# Shaping a helical minibinder against a GTP-binding protein

A site built mostly from helices poses a problem of mixed chemistry. On this target, a GTP-binding protein, leucine and tyrosine side chains lie among amides, hydroxyls and charges of both signs. A binder has to cover the nonpolar surface without stranding polar groups away from water.

Target sequence: MSLEKHDLIHELPESKEAIHLLKTNSTHFAKLFDEYHEVDHAVHRVETGAENTSDEYLENLKKKRLNLKDQLFSMIREYEASTAS

Starting design, a 94-residue minibinder: SDDDDENLSPEELARFIRQGLAMRAVQRRRVQMIENKPNPTEEDEEDLRFIQSLVRRNIRRAARHSGNAGARRLYRKLVSLLRMINRVLAQIAQ

The two are predicted to dock like this:
């Protein structure tokens, strides 16, 4: 019950506009965003006991989630840095 | 027909230019990444064609505001990006 979803919008509420624009103007970002959400959902299912896996498999999911998050954050920050006057 | 042809307030125009320049930077980086791949995929080509369509639309929108220096700058950067996309698509077709 204490495990949280790692929704990008909840982690970066100030970046809602950037996320929306990137999703609608970049198929690459949209694909990465959907993949992040799917992997996060899978981690949540394992951590809440809805799915049983090896510790190694769960660790690999968490590493994949972090990698996807890093890529998404890089694009968001690049976009926002470009909009700063 | 006047598809996407709206008079932009000064505030809306400034937003369009700012967001357009920022998105152009992100899109150019993606095009460059695809250009550097030895074996671009079918998905990469779909990405390029999607970006191409968006860039073409925003070139037309920027051109309608040629009295504004920011819009002229955005126009030039979008034309440069479109030429890059077309070159990369031609390379993929070889």
């Amino acid at each position: 019950m204490s495990l949280e979803k790692h929704d990008l919008i909840h982690e970066l509420p100030e970046s809602k506009e950037a996320i929306h624009l990137l999703k609608t103007n970049s198929t690459h970002f949209a694909k990465l965003f959907d993949e992040y959400h799917e992997v996060d959902h899978a981690v949540h299912r394992v951590e809440t006991g809805a799915e049983n896996t090896s510790d190694e498999y769960l660790e690999n999911l968490k590493k994949k989630r972090l990698n996807l998050k890093d890529q998404l954050f890089s694009m968001i920050r690049e976009y926002e840095a470009s909009t700063a006057s | 027909s006047d598809d996407d042809d709206e008079n932009l307030s000064p505030e809306e125009l400034a937003r369009f230019i700012r967001q357009g320049l920022a998105m152009r930077a992100v899109q150019r980086r993606r095009v460059q990444m695809i250009e550097n791949k030895p074996n671009p995929t079918e998905e990469d080509e779909e990405d390029l064609r999607f970006i191409q369509s968006l860039v073409r639309r925003n070139i037309r929108r920027a051109a309608r505001h040629s009295g504004n220096a920011g819009a002229r700058r955005l126009y030039r950067k979008l034309v440069s990006l479109l030429r890059m996309i077309n070159r990369v698509l031609a390379q993929i077709a070889q």

All structures and binding effects described here were computed, not measured.

In the starting model, binder helix 1 lay against target L21, L22, Y79 and their neighbours, while helix 2 reached target N25, T27 and K31. Each candidate was made from the best design so far and compared with it. Edits always refer to binder residues.

## Candidate 1: D47R

Given D47R, the candidate was expected to fall far short of the starting design in binding the target. Binder D47, on helix 2, had hydrogen-bonded to target T27, and with arginine there no reliable complex emerged. A long cation may be a poor replacement for a short hydrogen-bond acceptor, especially on a stretch of target that also carries K31.

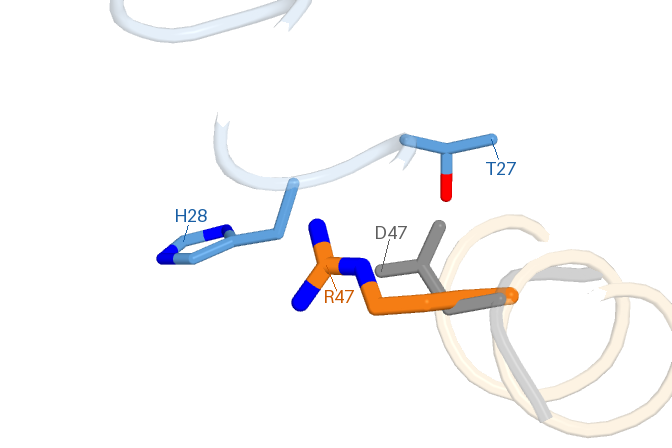
D47R laid onto the earlier pose near target T27 and H28, with the old side chain gray, the new one orange and target residues blue. In every panel, a dashed line is a polar contact in that particular model; the text counts only contacts that most of the models share.

## Candidate 2: E43M

For E43M, predicted affinity was far lower than for the starting design. Binder E43, on helix 2, had formed a salt bridge with target K31. Methionine offers similar reach without the charge, and the candidate found no dependable binding position, suggesting that the ion pair helped to locate this helix.

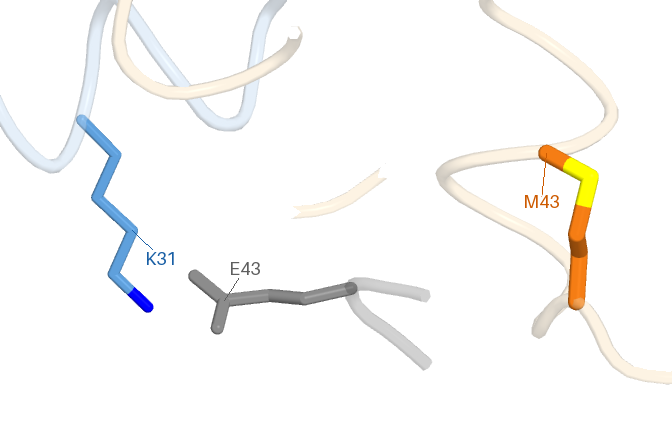
E43M laid onto the earlier pose beside target K31.

## Candidate 3: M23F

With M23F in place, the binder plausibly bound much worse. Binder M23, on helix 1, had nestled among target L21, L22, N25 and Y79, whereas the phenylalanine version could not be placed with confidence. Both residues are hydrophobic, so shape was the likely issue: methionine can bend into a space that a rigid ring cannot fit.

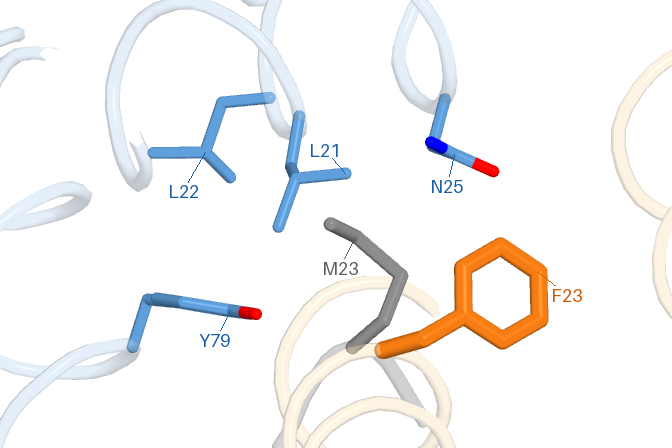
M23F laid onto the earlier pose among target L21, L22, N25 and Y79.

## Candidate 4: I17V/D47E

One would have expected I17V/D47E to bind more tightly than the starting design. Binder position 17, on helix 1, had no lasting target contact as either residue. At position 47, the hydrogen bond to target T27 gave way to a light touch on T27 and H28, and binder V26 also lost its packing against target L22.

These contacts did not explain the gain. Glutamate keeps the negative charge and generally suits helices better than aspartate, but neither edit was tested alone. Both were carried forward in the new best design so far.

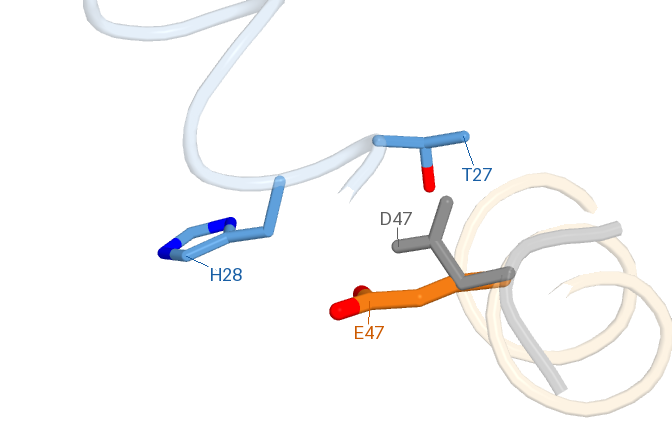
D47E beside target T27 and H28.

## Candidate 5: A22G

Under A22G, predicted affinity went up. Binder A22, on helix 1, had pressed against target Y79, S82 and T83, which glycine only grazed. Binder V26 regained its contact with target L22, while binder Q27 lost a hydrogen bond to the backbone of target N25. Binder E43 stopped packing against target K31 but kept the salt bridge.

Glycine usually costs helix stability, yet removing a methyl group may have let this helix settle more comfortably against the target. A22G was carried forward alongside I17V/D47E.

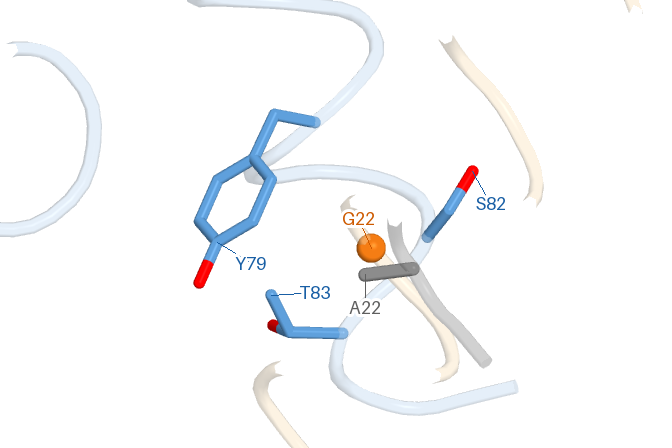
A22G facing target Y79, S82 and T83.

## Candidate 6: G22Y

In terms of predicted binding, G22Y made the binder far inferior to the best design so far. Where glycine had skimmed target Y79, S82 and T83, tyrosine left the model without a trustworthy arrangement. If even a methyl group was unfavourable here, a phenol ring probably had no room.

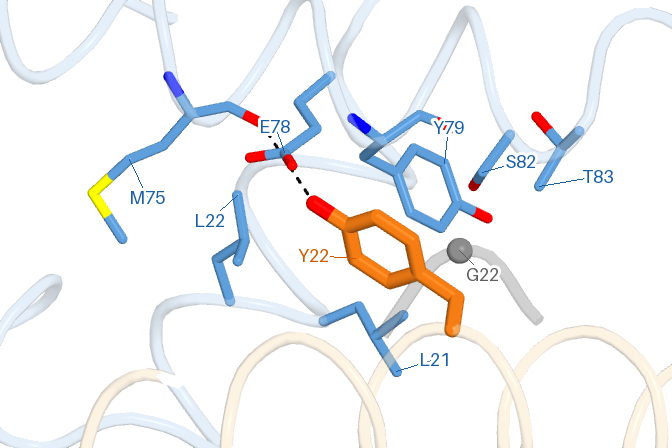
G22Y near target L21, L22, M75, E78, Y79, S82 and T83.

## Candidate 7: L54E/R73A

Given L54E/R73A, the candidate was expected to bind less well than the best design so far. Binder L54, on helix 2, had rested against target N25, which glutamate hardly reached. Binder R73, on helix 3, had packed against target S85 and hydrogen-bonded to its backbone, and alanine did neither. Either loss could have accounted for the decline.

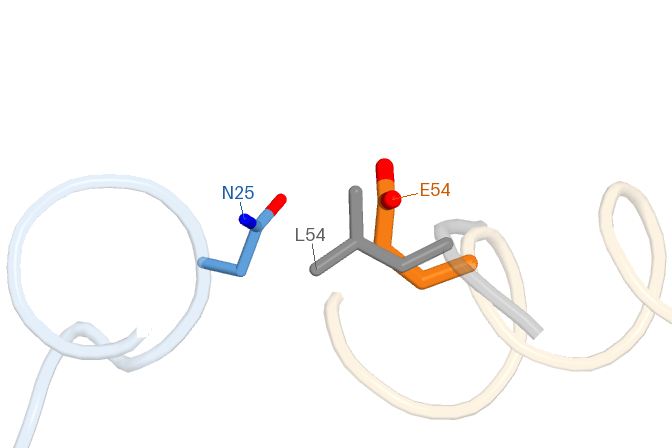
L54E beside target N25.

## Candidate 8: L21H/K77R

Predicted affinity for L21H/K77R was similar to that of the best design so far. Binder L21, on helix 1, had brushed target S82 and S85, and histidine brushed only S82. Binder position 77, on helix 3, made no steady target contact before or after. Both positions seemed peripheral, and neither edit was kept.

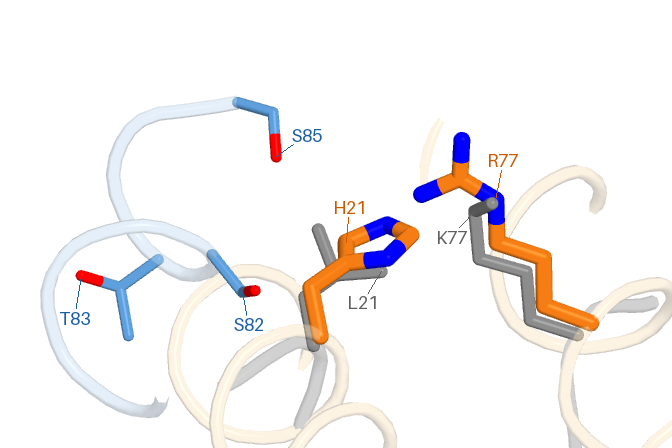
L21H/K77R, shown with target S82, T83 and S85.

## Candidate 9: L21M/G22A

With L21M/G22A in place, binding was plausibly much weaker. Methionine at binder position 21 gave up leucine's faint contacts with target S82 and S85. Alanine restored packing against target Y79, S82 and T83, and binder E43 again packed against target K31. The result agreed with the earlier preference for glycine, though L21M may have contributed. Added contact did not guarantee a better prediction.

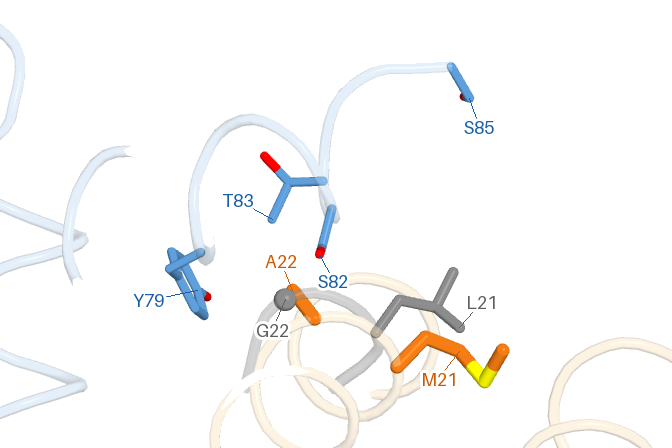
L21M/G22A beside target Y79, S82, T83 and S85.

## Candidate 10: R30E/E43L

One would have expected R30E/E43L to bind far more weakly than the best design so far. Binder R30, on helix 1, had lain against target H28, and binder E43 had paired with target K31. Reversing one charge and removing the other left no convincing complex. The missing salt bridge might have sufficed, as with E43M, so the effect of R30E remained unclear.

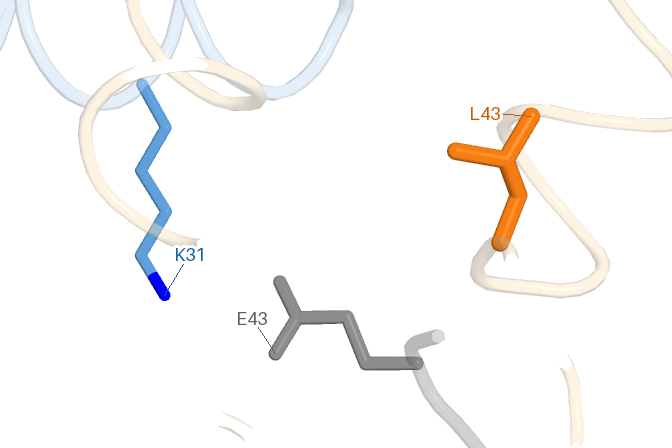
E43L laid onto the earlier pose beside target K31.

## Candidate 11: L21A/R30Y

Under L21A/R30Y, modelled affinity fell sharply. Alanine at binder position 21 kept only a glancing contact with target S82. Tyrosine at position 30 still packed against target H28, but binder F50 lost its contact with target N25. Covering the histidine was apparently not enough. Arginine's charge or flexibility may have mattered, although the edits could not be separated.

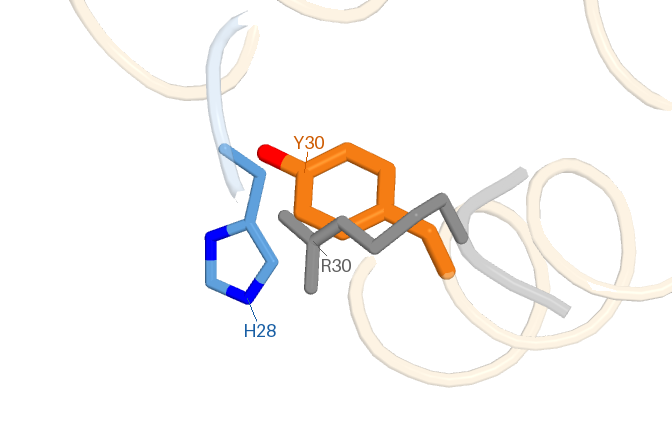
R30Y against target H28.

## Candidate 12: R30M

R30M presumably made the binder much poorer at binding than the best design so far. Arginine's contact with target H28 disappeared, methionine found no stable partner, and the binder shifted on the target. This single edit suggested that a long, flexible chain could not stand in for arginine without its charged tip.

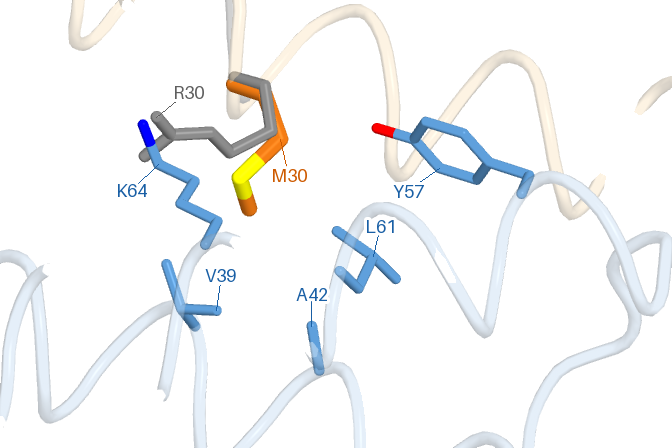
R30M with the old binder laid onto the new pose, shown with target V39, A42, Y57, L61 and K64.

## Candidate 13: L21V

Given L21V, the candidate was expected to roughly equal the best design so far. Valine packed against target S82, where binder L21 had only skirted S82 and S85. Firmer contact with a small polar residue at the rim apparently offered little, and the edit was not retained.

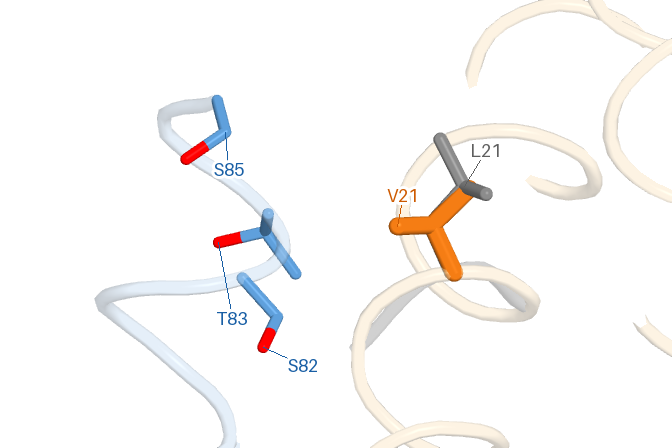
L21V near target S82, T83 and S85.

## Candidate 14: R18E/G22N

For R18E/G22N, computed affinity was far lower. In the best design so far, binder R18 on helix 1 formed a salt bridge with target E17 and packed against target T83. Glutamate kept only the packing and replaced the complementary charge with a like one.

Asparagine at binder position 22 went well beyond glycine's light contact. It packed against target Y79, S82 and T83 and hydrogen-bonded to the T83 side chain and the backbones of Y79 and T83. Those bonds may have failed to offset crowding, charge repulsion or both.

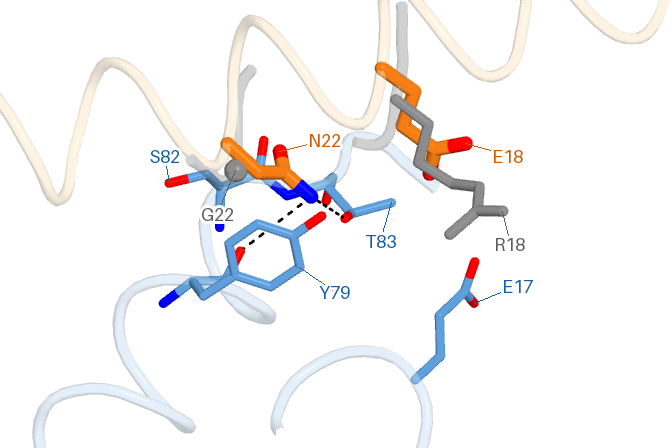
R18E/G22N, shown with target E17, Y79, S82 and T83.

## Candidate 15: R30S

With R30S in place, the binder plausibly bound far worse. Serine at binder position 30 lost arginine's contact with target H28. Binder E47 gained hydrogen bonds to target T27 and the backbone of H28, but these did not compensate. Since both a short polar residue and a long nonpolar one had fared badly, arginine's combination of reach and charge seemed important.

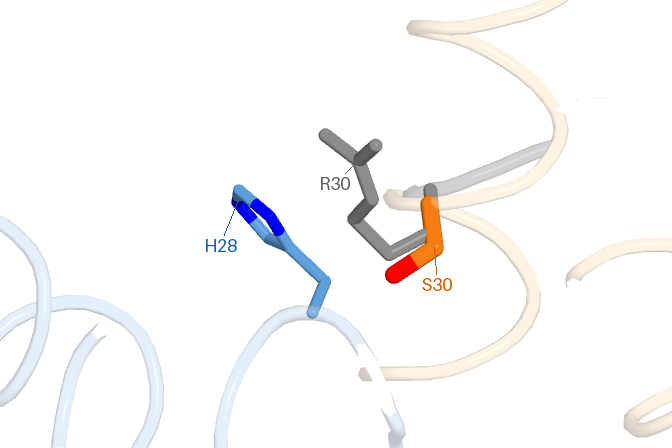
R30S near target H28.

## Candidate 16: L54Q

One would have expected L54Q to bind about as tightly as the best design so far. Leucine's packing against target N25 was exchanged for hydrogen bonds to that residue's side chain and backbone. Amides pair well, but must shed water to do so, which may explain the even trade. Leucine was kept.

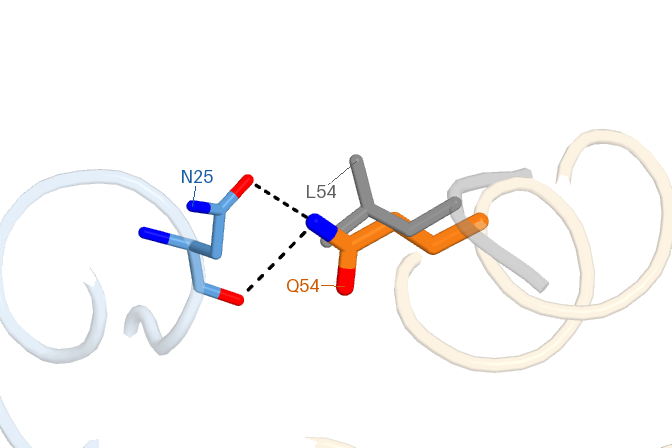
L54Q beside target N25.

## Candidate 17: Q27E/E43L

Under Q27E/E43L, predicted affinity dropped steeply. Binder Q27, on helix 1, had been only lightly touching target N25, while binder E43 held the salt bridge to target K31. The candidate had no credible bound structure. Loss of the ion pair was again a likely cause, leaving little to infer about glutamate at position 27.

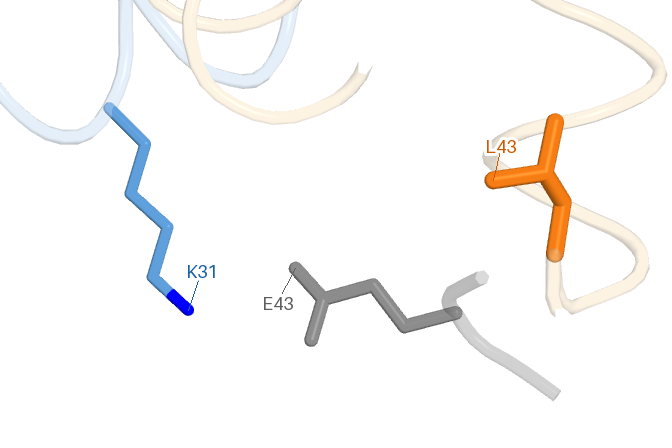
E43L laid onto the earlier pose next to target K31.

## Candidate 18: A25E/E43W

In terms of expected binding, A25E/E43W left the binder far behind the best design so far. Binder A25, on helix 1, had sat at the edge of contact with target E78 and S82, so glutamate risked placing one acid near another. Tryptophan at binder position 43 could not replace the salt bridge to target K31. No reliable placement emerged, and either edit could have been responsible.

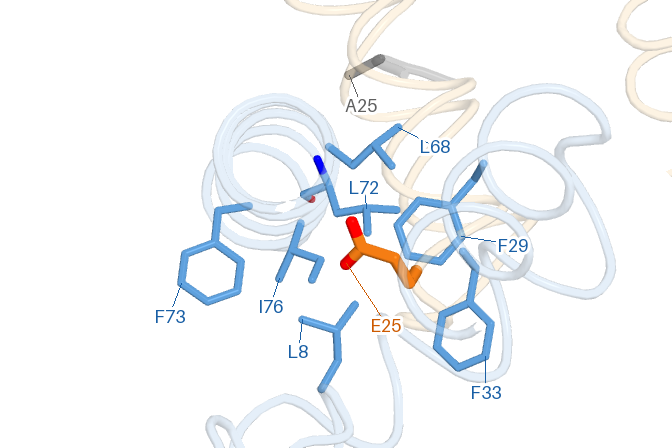
A25E laid onto the earlier pose, shown with target L8, F29, F33, L68, L72, F73 and I76.

## Candidate 19: R29Q/E47Y

Given R29Q/E47Y, the candidate was expected to fall far short of the best design so far. Binder R29, on helix 1, had packed against target E78 and formed a salt bridge with it, which neutral glutamine cannot do. Tyrosine put a bulky ring where binder E47 had grazed target T27 and H28. The binding arrangement became uncertain, perhaps through lost charge, added bulk or both.

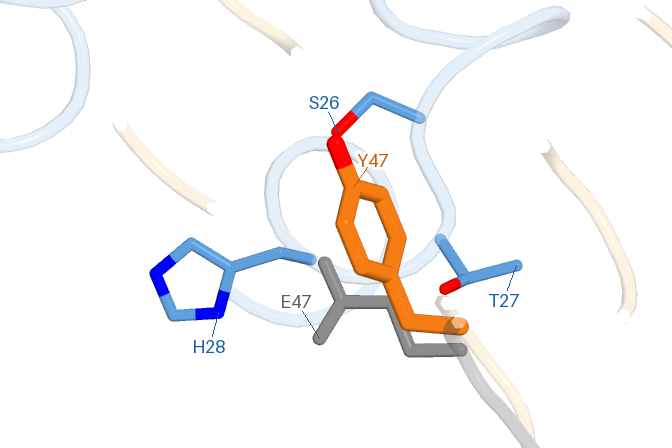
E47Y laid onto the earlier pose near target S26, T27 and H28.

## The resulting design

The best design overall was candidate 5, carrying I17V/A22G/D47E. It had a confidently modelled interface and was predicted to bind far better than the starting design.

Final sequence: SDDDDENLSPEELARFVRQGLGMRAVQRRRVQMIENKPNPTEEDEEELRFIQSLVRRNIRRAARHSGNAGARRLYRKLVSLLRMINRVLAQIAQ

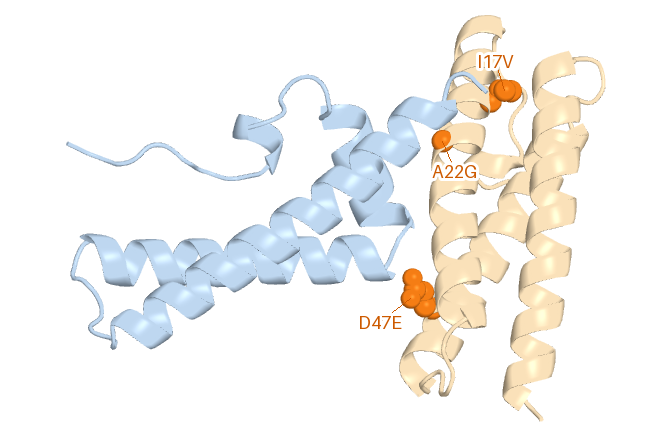
The whole final complex, with the target pale blue, the binder pale orange and side chains that differ from the start as orange spheres.

## What this target wants from a binder

The predictions favoured a close fit along binder helix 1. Flexible M23 filled the space among target L21, L22, N25 and Y79, flanked by binder Q19 and V26. Opposite target Y79, S82 and T83, glycine was preferred at binder position 22. An aromatic ring at either 22 or 23 fared very poorly.

Around this centre, the predictions favoured keeping the charged residues. Single edits supported binder E43 opposite target K31 and binder R30 against target H28. Binder R18 and R29 paired with target E17 and E78, and binder R73 held target S85, though each was changed only alongside another edit. Binder position 47 did best with an acid, and the candidates with arginine or tyrosine there did badly.

On helix 2, binder F50 covered target N25 and T27, and position 54 accepted either leucine or glutamine against target N25. Binder position 21 tolerated valine or histidine without predicted gain. Overall, the predictions favoured preserving the central fit and surrounding charges over adding bulk or collecting extra hydrogen bonds.